# Designing a nanobody against a Sphingomonas cold shock protein

The target, a CspA family cold shock protein from Sphingomonas: MERHGMFETGKVKWYNECKGVGFITPDAGGEDVPFRLPAMHAAGIKTVAEGQRLAFEARIGNRGLEAVAIKLA

The starting binder, a 116-residue nanobody: QVQLQESGGGLVQAGGSLRLSCAASGNVTSSTEMGWYRQAPGKEREFVAGIRLTSTNYADSVKGRFTISRDNAKNTVYLQMNSLKPEDTAVYYCAALGTSPPRLYWGQGTQVTVSS

In silico complex, binder last:
Amino acid sequence: MERHGMFETGKVKWYNECKGVGFITPDAGGEDVPFRLPAMHAAGIKTVAEGQRLAFEARIGNRGLEAVAIKLA
Amino acid sequence: QVQLQESGGGLVQAGGSLRLSCAASGNVTSSTEMGWYRQAPGKEREFVAGIRLTSTNYADSVKGRFTISRDNAKNTVYLQMNSLKPEDTAVYYCAALGTSPPRLYWGQGTQVTVSS
């Protein structure tokens, strides 16, 4: 087994298309989790809207918590 | 529900070495992702190194000089810091990733001071 990622669910809080970064508000609470274009591209997602539901895997990133894998929920 | 305790900081001359330790307790396992951040006076906290299972990663500024490792039996993560420079002077914080909800837990930090 190469990875043990757990997908959590949440809603897009906002997405800035110019900067290629957005935030997910997790359904379970906790910190809002940023996601970036590489995770969108890997999932085949071209754009997202505020309130759209996503599943995501949170990891330790360069600026703290980060969603490194996302998918449509 | 995760407690982290750092140790091993101190004063060292440039070119020297230090080894930081982070003992984790509470809701942690050998698969819990952990890492190190640092914050120098007047700067934002920055990522240093992370470890998850056997995968490690490093900030560019420390690659080749710092090594993160884990002792799974002790739930302890280490940061071996070699070839230290004055710009490595900072408070070093251990971090652990919690799940459901996603959250970073932080230790209190340990001061590393590198004198020239």
């Amino acid at each position: 087994m190469e990875r043990h990622g757990m997908f959590e669910t949440g809603k897009v809080k906002w997405y800035n298309e110019c900067k290629g970064v957005g935030f997910i508000t997790p359904d379970a609470g906790g910190e809002d989790v940023p996601f970036r274009l590489p995770a969108m591209h890997a999932a085949g997602i071209k754009t997202v809207a505020e309130g759209q539901r996503l599943a995501f895997e949170a990891r330790i990133g360069n600026r703290g918590l980060e969603a490194v894998a996302i998918k449509l929920a | 529900q995760v407690q982290l305790q750092e140790s091993g900081g101190g004063l060292v001359q440039a070119g020297g070495s230090l080894r930081l330790s982070c003992a984790a307790s509470g809701n942690v396992t050998s698969s819990t992702e952990m890492g190190w951040y640092r914050q120098a006076p007047g700067k934002e906290r920055e990522f240093v190194a992370g470890i998850r299972l056997t995968s490690t990663n490093y900030a560019d500024s420390v690659k080749g000089r710092f090594t993160i490792s884990r002792d799974n039996a002790k739930n302890t993560v280490y940061l071996q810091m070699n070839s230290l420079k004055p710009e490595d002077t900072a408070v070093y914080y251990c971090a652990a990733l919690g799940t459901s909800p996603p959250r970073l837990y932080w230790g209190q930090g340990t001061q590393v001071t590198v004198s020239s």

The site on the target includes strand residues Glu8, Pro26, Val33, Phe56, Arg59, Ile60 and Leu65, plus loops around Gly29–Glu31 and Gly61–Gly64. Numbering runs sequentially along each chain, without an antibody scheme.

All structures and binding outcomes here are computed from modelled interfaces, not measured. Each trial is compared with the current lead, initially the starting binder.

## Trial 1: Pro102Lys

Does Pro102Lys reduce the binder's affinity for the target?

Prediction: Yes, affinity seems to decrease. In CDR3, Pro102 rests against target Glu8, Pro26, Val33, Phe56 and Leu65. Lysine keeps the backbone hydrogen bond to target Glu31, forms a salt bridge with Glu8 and touches Ala58, but loses proline's packing. The charge pair apparently cannot repay that loss on a largely nonpolar patch.

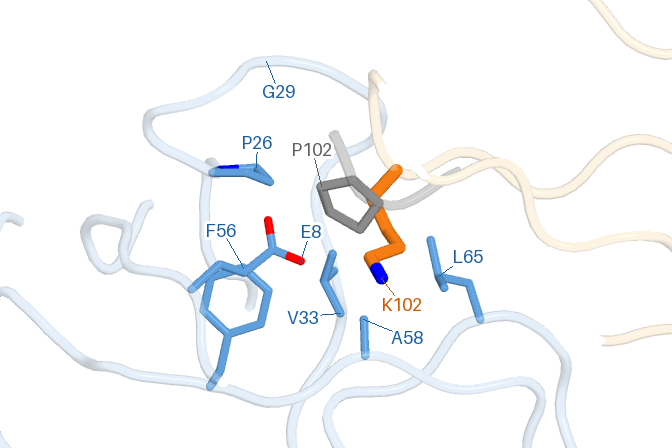
Pro102Lys (old side chain gray, new orange) among target Glu8, Pro26, Val33 and Phe56 (blue). These views use one predicted model apiece and draw its polar contacts as dashes; only those that persist from model to model count as bonds in the text.

## Trial 2: Glu33Met

Does Glu33Met cost us anything in binding?

Prediction: Yes, much binding is lost. Glu33 in CDR1 lies against target Arg59 and Ile60, forming a salt bridge with the first and a hydrogen bond to the second's backbone. The variant has no reliable pose, probably because methionine cannot replace those polar links.

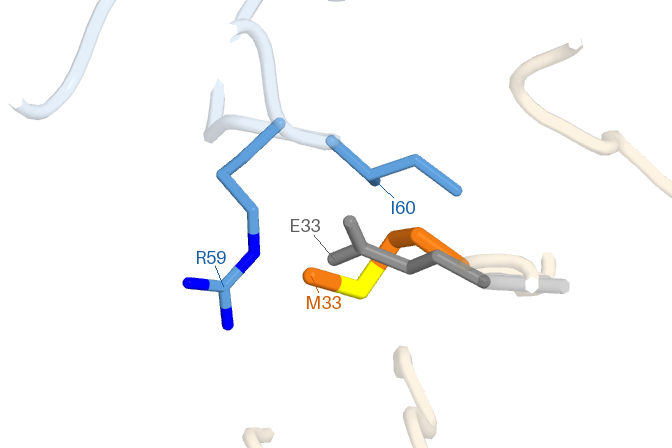
Glu33Met overlaid on the earlier pose, beside target Arg59 and Ile60.

## Trial 3: Leu53His

Does Leu53His leave binding intact?

Prediction: No, it impairs binding. Leu53 in CDR2 makes no consistent contact with the target, yet histidine leaves the pose uncertain. The contacts do not explain this.

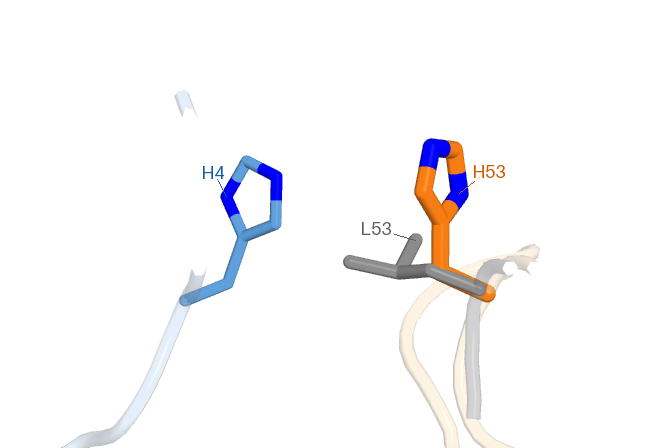
Leu53His overlaid on the earlier pose, near target His4.

## Trial 4: Leu97Asp

Is Leu97Asp a better, worse or equivalent binder?

Prediction: A far worse binder. Leu97 in CDR3 packs against target Arg59 and Ile60, and with aspartate no dependable pose emerges. Despite the nearby positive charge, this spot seems to need nonpolar bulk.

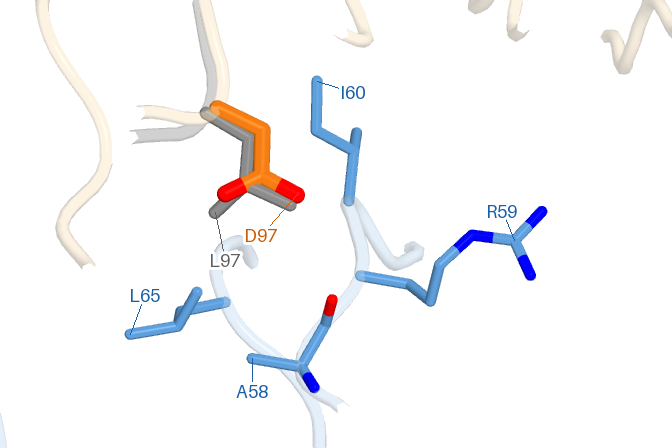
Leu97Asp overlaid on the earlier pose, beside target Arg59 and Ile60.

## Trial 5: Leu104Gln

Up, down or flat: how does Leu104Gln affect binding?

Prediction: Sharply down. Leu104 in CDR3 nestles against target Ile60, Gly64 and Leu65, while its backbone hydrogen-bonds to Glu31. The variant cannot be placed confidently. A polar amide likely fits this greasy surface poorly.

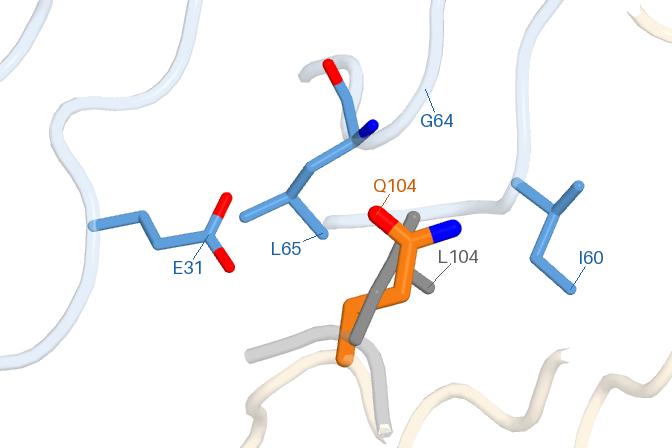
Leu104Gln overlaid on the earlier pose, among target Glu31, Ile60, Gly64 and Leu65.

## Trial 6: Arg103Asp

Does Arg103Asp reduce affinity for the target?

Prediction: Yes, affinity seems to fall steeply. Arg103 in CDR3 only grazes target Gly30, Glu31 and Leu65, but the variant's pose is unresolved. Removing a positive charge beside Glu31 may matter, and aspartate could add repulsion.

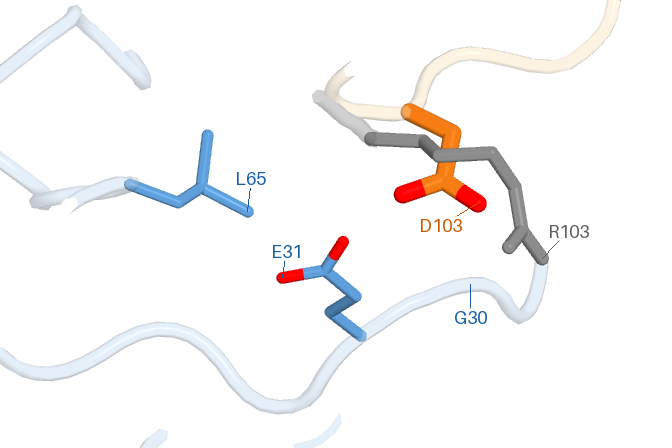
Arg103Asp overlaid on the earlier pose, near target Gly30, Glu31 and Leu65.

## Trial 7: Leu104Pro

Does Leu104Pro cost us any binding?

Prediction: Yes, a great deal, and no trustworthy pose remains. Proline is nonpolar but probably cannot reproduce leucine's fit against target Ile60 and Leu65. It also lacks an amide hydrogen, which could disrupt the backbone bond to target Glu31.

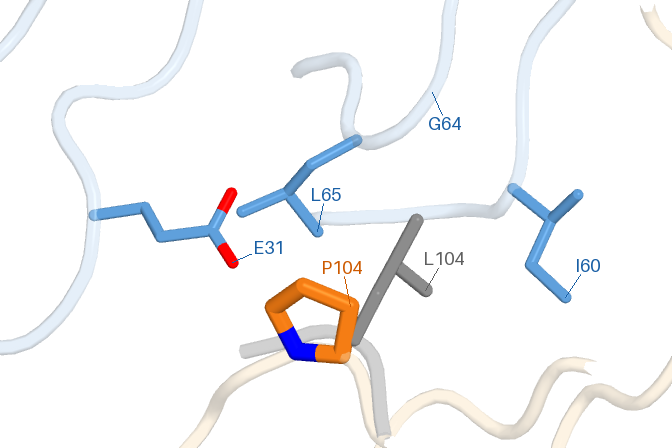
Leu104Pro overlaid on the earlier pose, among target Glu31, Ile60, Gly64 and Leu65.

## Trial 8: Thr99Glu

Does Thr99Glu leave binding intact?

Prediction: No, it impairs binding severely. Thr99 in CDR3 just brushes target Glu8. Glutamate would bring two negative charges together, which may explain why the variant finds no settled pose.

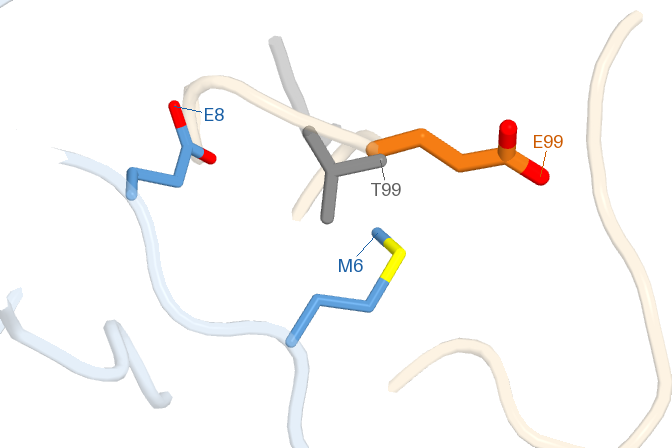
Thr99Glu overlaid on the earlier pose, near target Met6 and Glu8.

## Trial 9: Leu97Gln

Is Leu97Gln a better, worse or equivalent binder?

Prediction: A much worse binder, with no convincing pose. Glutamine is neutral and longer than aspartate, yet it too is a poor replacement. The shared problem is probably the loss of leucine's nonpolar packing against target Arg59 and Ile60.

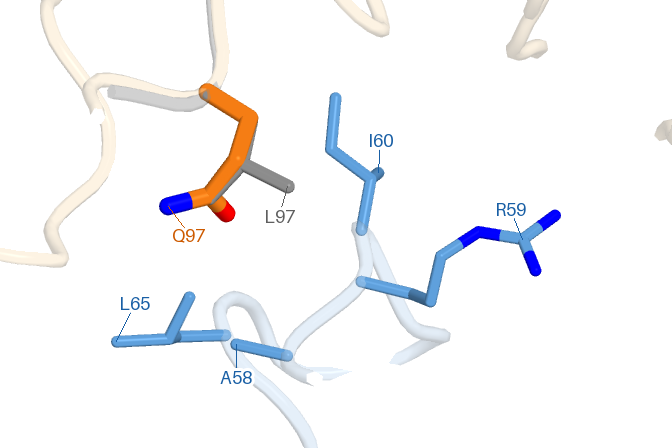
Leu97Gln overlaid on the earlier pose, beside target Arg59 and Ile60.

## Trial 10: Gly35Asp

Up, down or flat: how does Gly35Asp affect binding?

Prediction: Far down. Gly35 in CDR1 lightly touches target Ile60, and the variant's placement is uncertain. Glycine may leave room for that isoleucine, whereas aspartate would crowd it with a charged group.

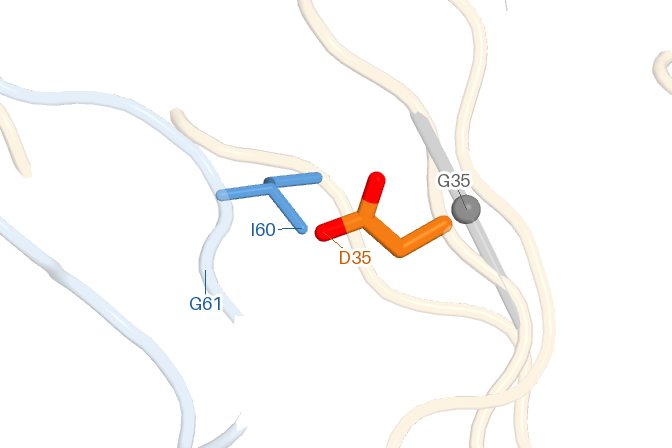
Gly35Asp overlaid on the earlier pose, near target Ile60 and Gly61.

## Trial 11: Ser100Asp

Does Ser100Asp reduce affinity for the target?

Prediction: Yes, affinity seems to drop greatly. The backbone of Ser100 in CDR3 hydrogen-bonds to target Glu8, and aspartate yields no reliable pose. As at binder position 99, repulsion from Glu8 is a plausible cause.

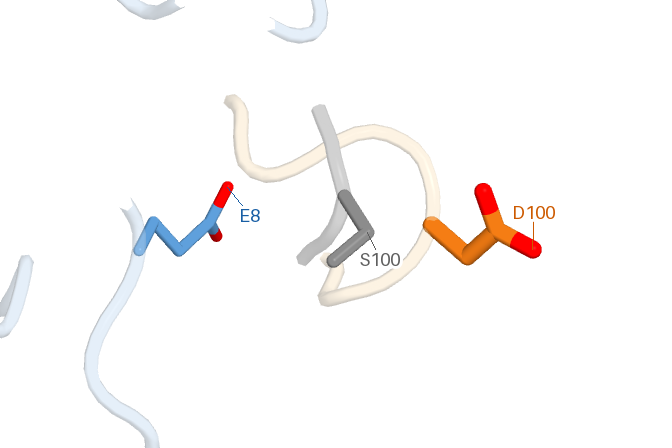
Ser100Asp overlaid on the earlier pose, beside target Glu8.

## Trial 12: Pro102Asn

Does Pro102Asn cost us anything in binding?

Prediction: Yes, binding is lost, and the pose becomes doubtful. Like lysine, asparagine puts a polar group where proline meets target Pro26, Val33 and Phe56. Both results suggest that this patch prefers the compact, rigid, nonpolar ring.

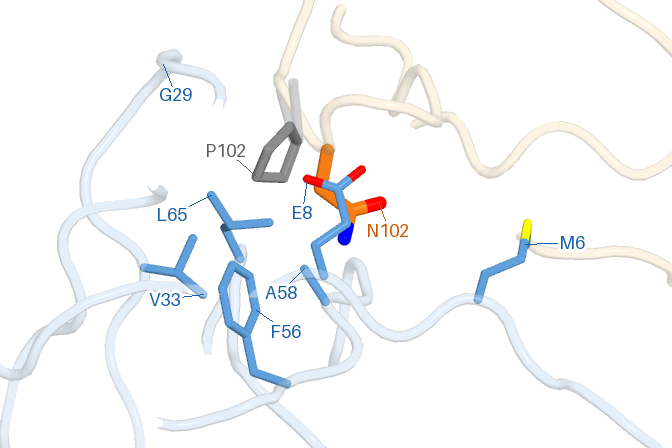
Pro102Asn among target Glu8, Val33, Phe56 and Leu65.

## Trial 13: Arg103Ser

Does Arg103Ser leave binding intact?

Prediction: No, it greatly impairs binding, leaving no dependable pose. Serine adds no negative charge, so repulsion alone cannot explain both results here. Arginine's reach and charge near target Glu31 seem to matter more than its light contacts suggest.

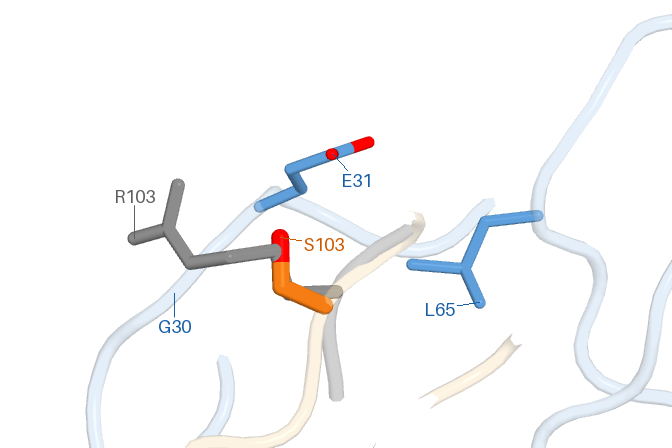
Arg103Ser overlaid on the earlier pose, near target Gly30, Glu31 and Leu65.

## Trial 14: Pro101Val

Is Pro101Val a better, worse or equivalent binder?

Prediction: A better binder. Valine keeps this CDR3 position's packing against target Ala28, Gly29 and Gly30, and binder Gly98 gains a backbone hydrogen bond to target Arg3. Releasing proline's constraint may let the loop settle differently while staying nonpolar. This variant becomes the current lead.

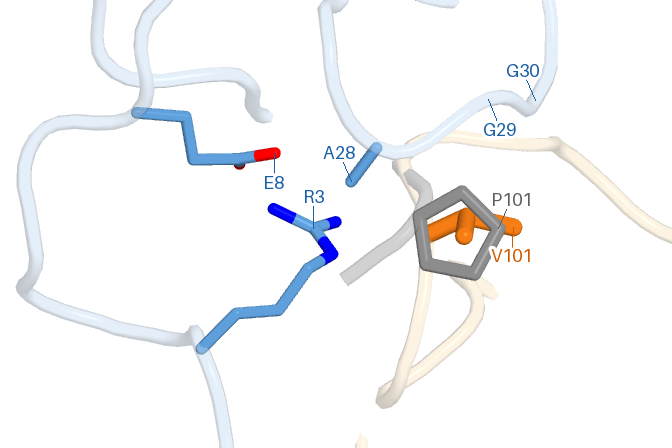
Pro101Val with target Arg3, Ala28, Gly29 and Gly30.

## Trial 15: Glu33Gln

Up, down or flat: how does Glu33Gln affect binding?

Prediction: Steeply down, with the pose unresolved. Glutamine keeps glutamate's shape and can hydrogen-bond, but cannot form the salt bridge with target Arg59. Together with the methionine result, this suggests that the carboxylate itself matters.

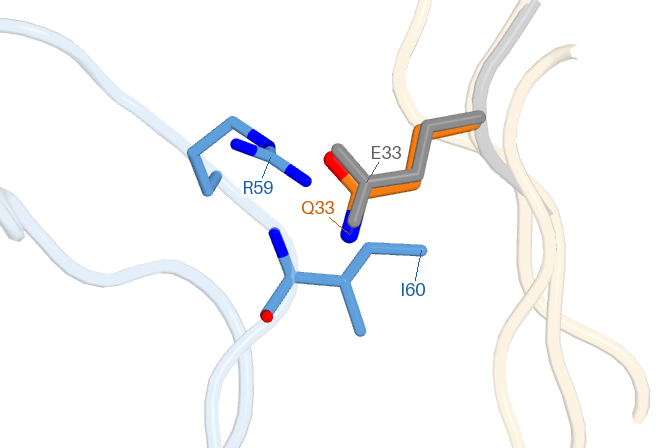
Glu33Gln overlaid on the earlier pose, beside target Arg59 and Ile60.

## Trial 16: Ser100Thr

Does Ser100Thr reduce affinity for the target?

Prediction: No, affinity seems steady. In the current lead, Ser100 only skims target Arg3, and threonine makes no lasting contact. Elsewhere, binder Arg52 gains packing against target Arg59, while binder Glu33 loses its salt bridge to that residue. These shifts may offset each other. The current lead keeps serine.

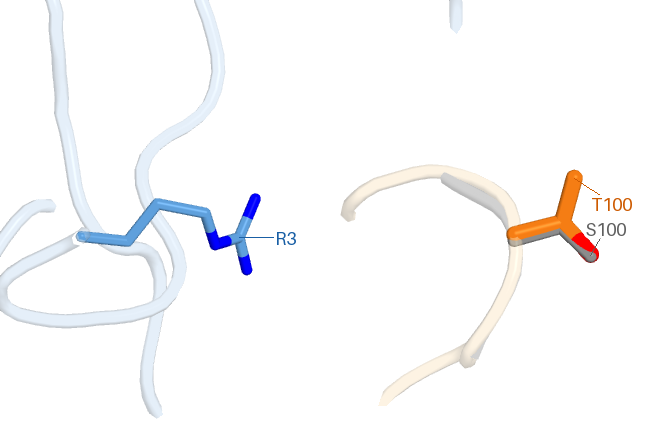
Ser100Thr near target Arg3.

## Trial 17: Gly98Ser

Does Gly98Ser cost us any binding?

Prediction: Yes, the loss is large. Gly98 in CDR3 hydrogen-bonds through its backbone to target Arg3, and with serine no credible pose is found. The loop may need a backbone shape that glycine adopts more easily.

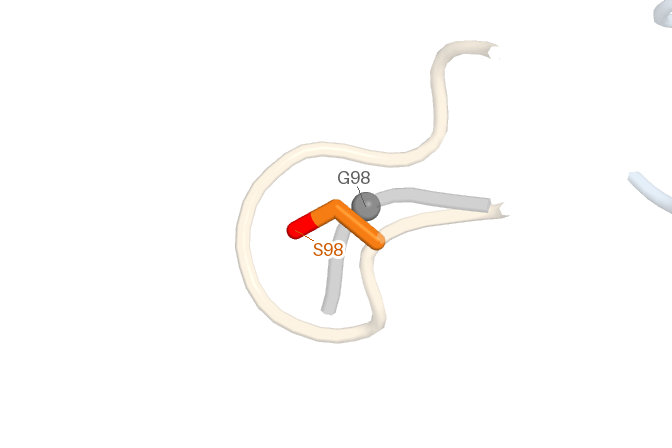
Gly98Ser overlaid on the earlier pose, with no target residue close enough to draw.

## Trial 18: Arg52Leu

Does Arg52Leu leave binding intact?

Prediction: Yes, and it improves it. Arg52 in CDR2 holds a positive charge close to target Arg59. Leucine instead packs against target His4 and Arg59, probably helping by trading repulsion for nonpolar contact. It joins Val101 in the current lead.

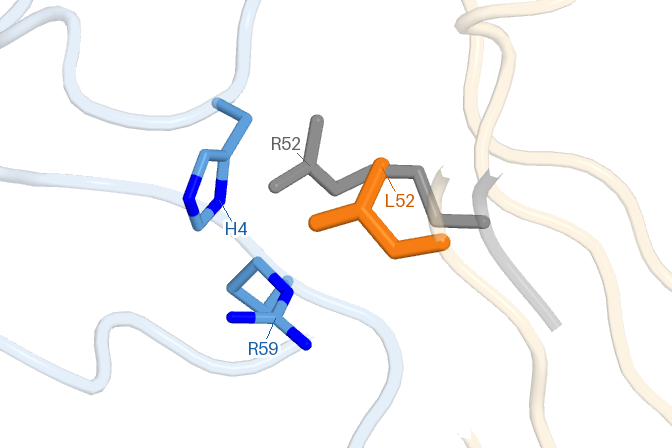
Arg52Leu beside target His4 and Arg59.

## Trial 19: Leu104Phe

Is Leu104Phe a better, worse or equivalent binder?

Prediction: A far worse binder, with no secure pose. Phenylalanine is hydrophobic, but its ring may be too bulky for leucine's place against target Ile60, Gly64 and Leu65. All three replacements here suggest that shape matters alongside hydrophobicity.

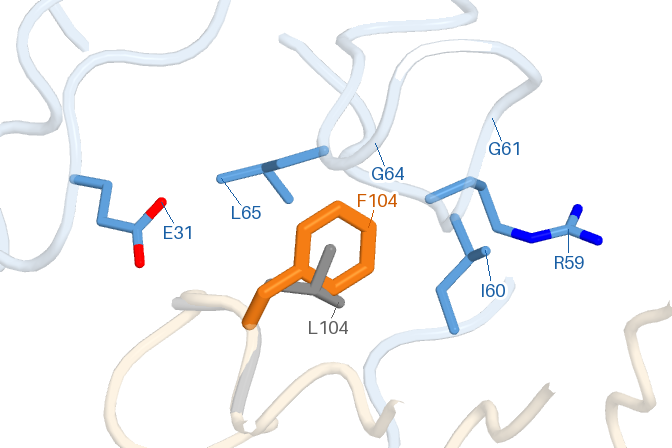
Leu104Phe overlaid on the earlier pose, among target Glu31, Ile60, Gly64 and Leu65.

## The best design

The best design carries Arg52Leu + Pro101Val: QVQLQESGGGLVQAGGSLRLSCAASGNVTSSTEMGWYRQAPGKEREFVAGILLTSTNYADSVKGRFTISRDNAKNTVYLQMNSLKPEDTAVYYCAALGTSVPRLYWGQGTQVTVSS

It is predicted to bind far better than the starting binder, though its modelled interface is only moderately confident.

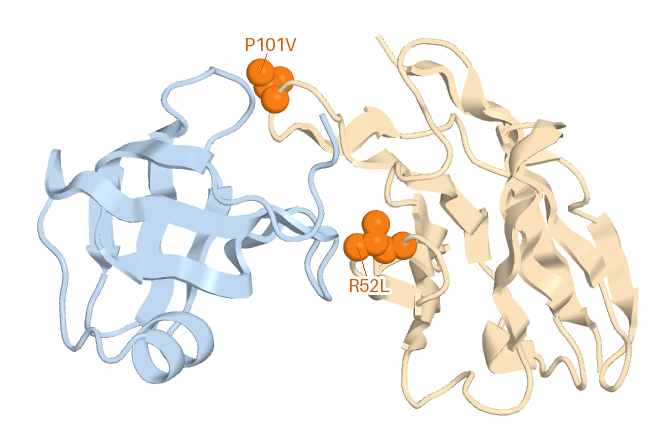
The final complex, with the target pale blue, the binder pale orange and the substituted side chains as orange spheres.

## What does this target want from a binder?

Around target Arg59 and Ile60, the predictions favor an acid at binder position 33, leucines at 52 and 97, and glycine at 35. Framework Tyr37 and Phe47 also pack against target Ile60, but no trial tests them.

In CDR3, they favor proline at 102 against the target's Pro26, Val33 and Phe56 patch, and leucine at 104 against its Ile60 and Leu65. Between them sits Arg103, which forms a salt bridge with target Glu31 in the final model. Valine suits 101, and glycine at 98 supplies a backbone bond to target Arg3. Position 100 accepts serine or threonine.

The predictions argue against acids at binder positions 99 and 100 near target Glu8, a positive charge at 52, polar replacements at 97, 102 or 104, and proline or phenylalanine at 104.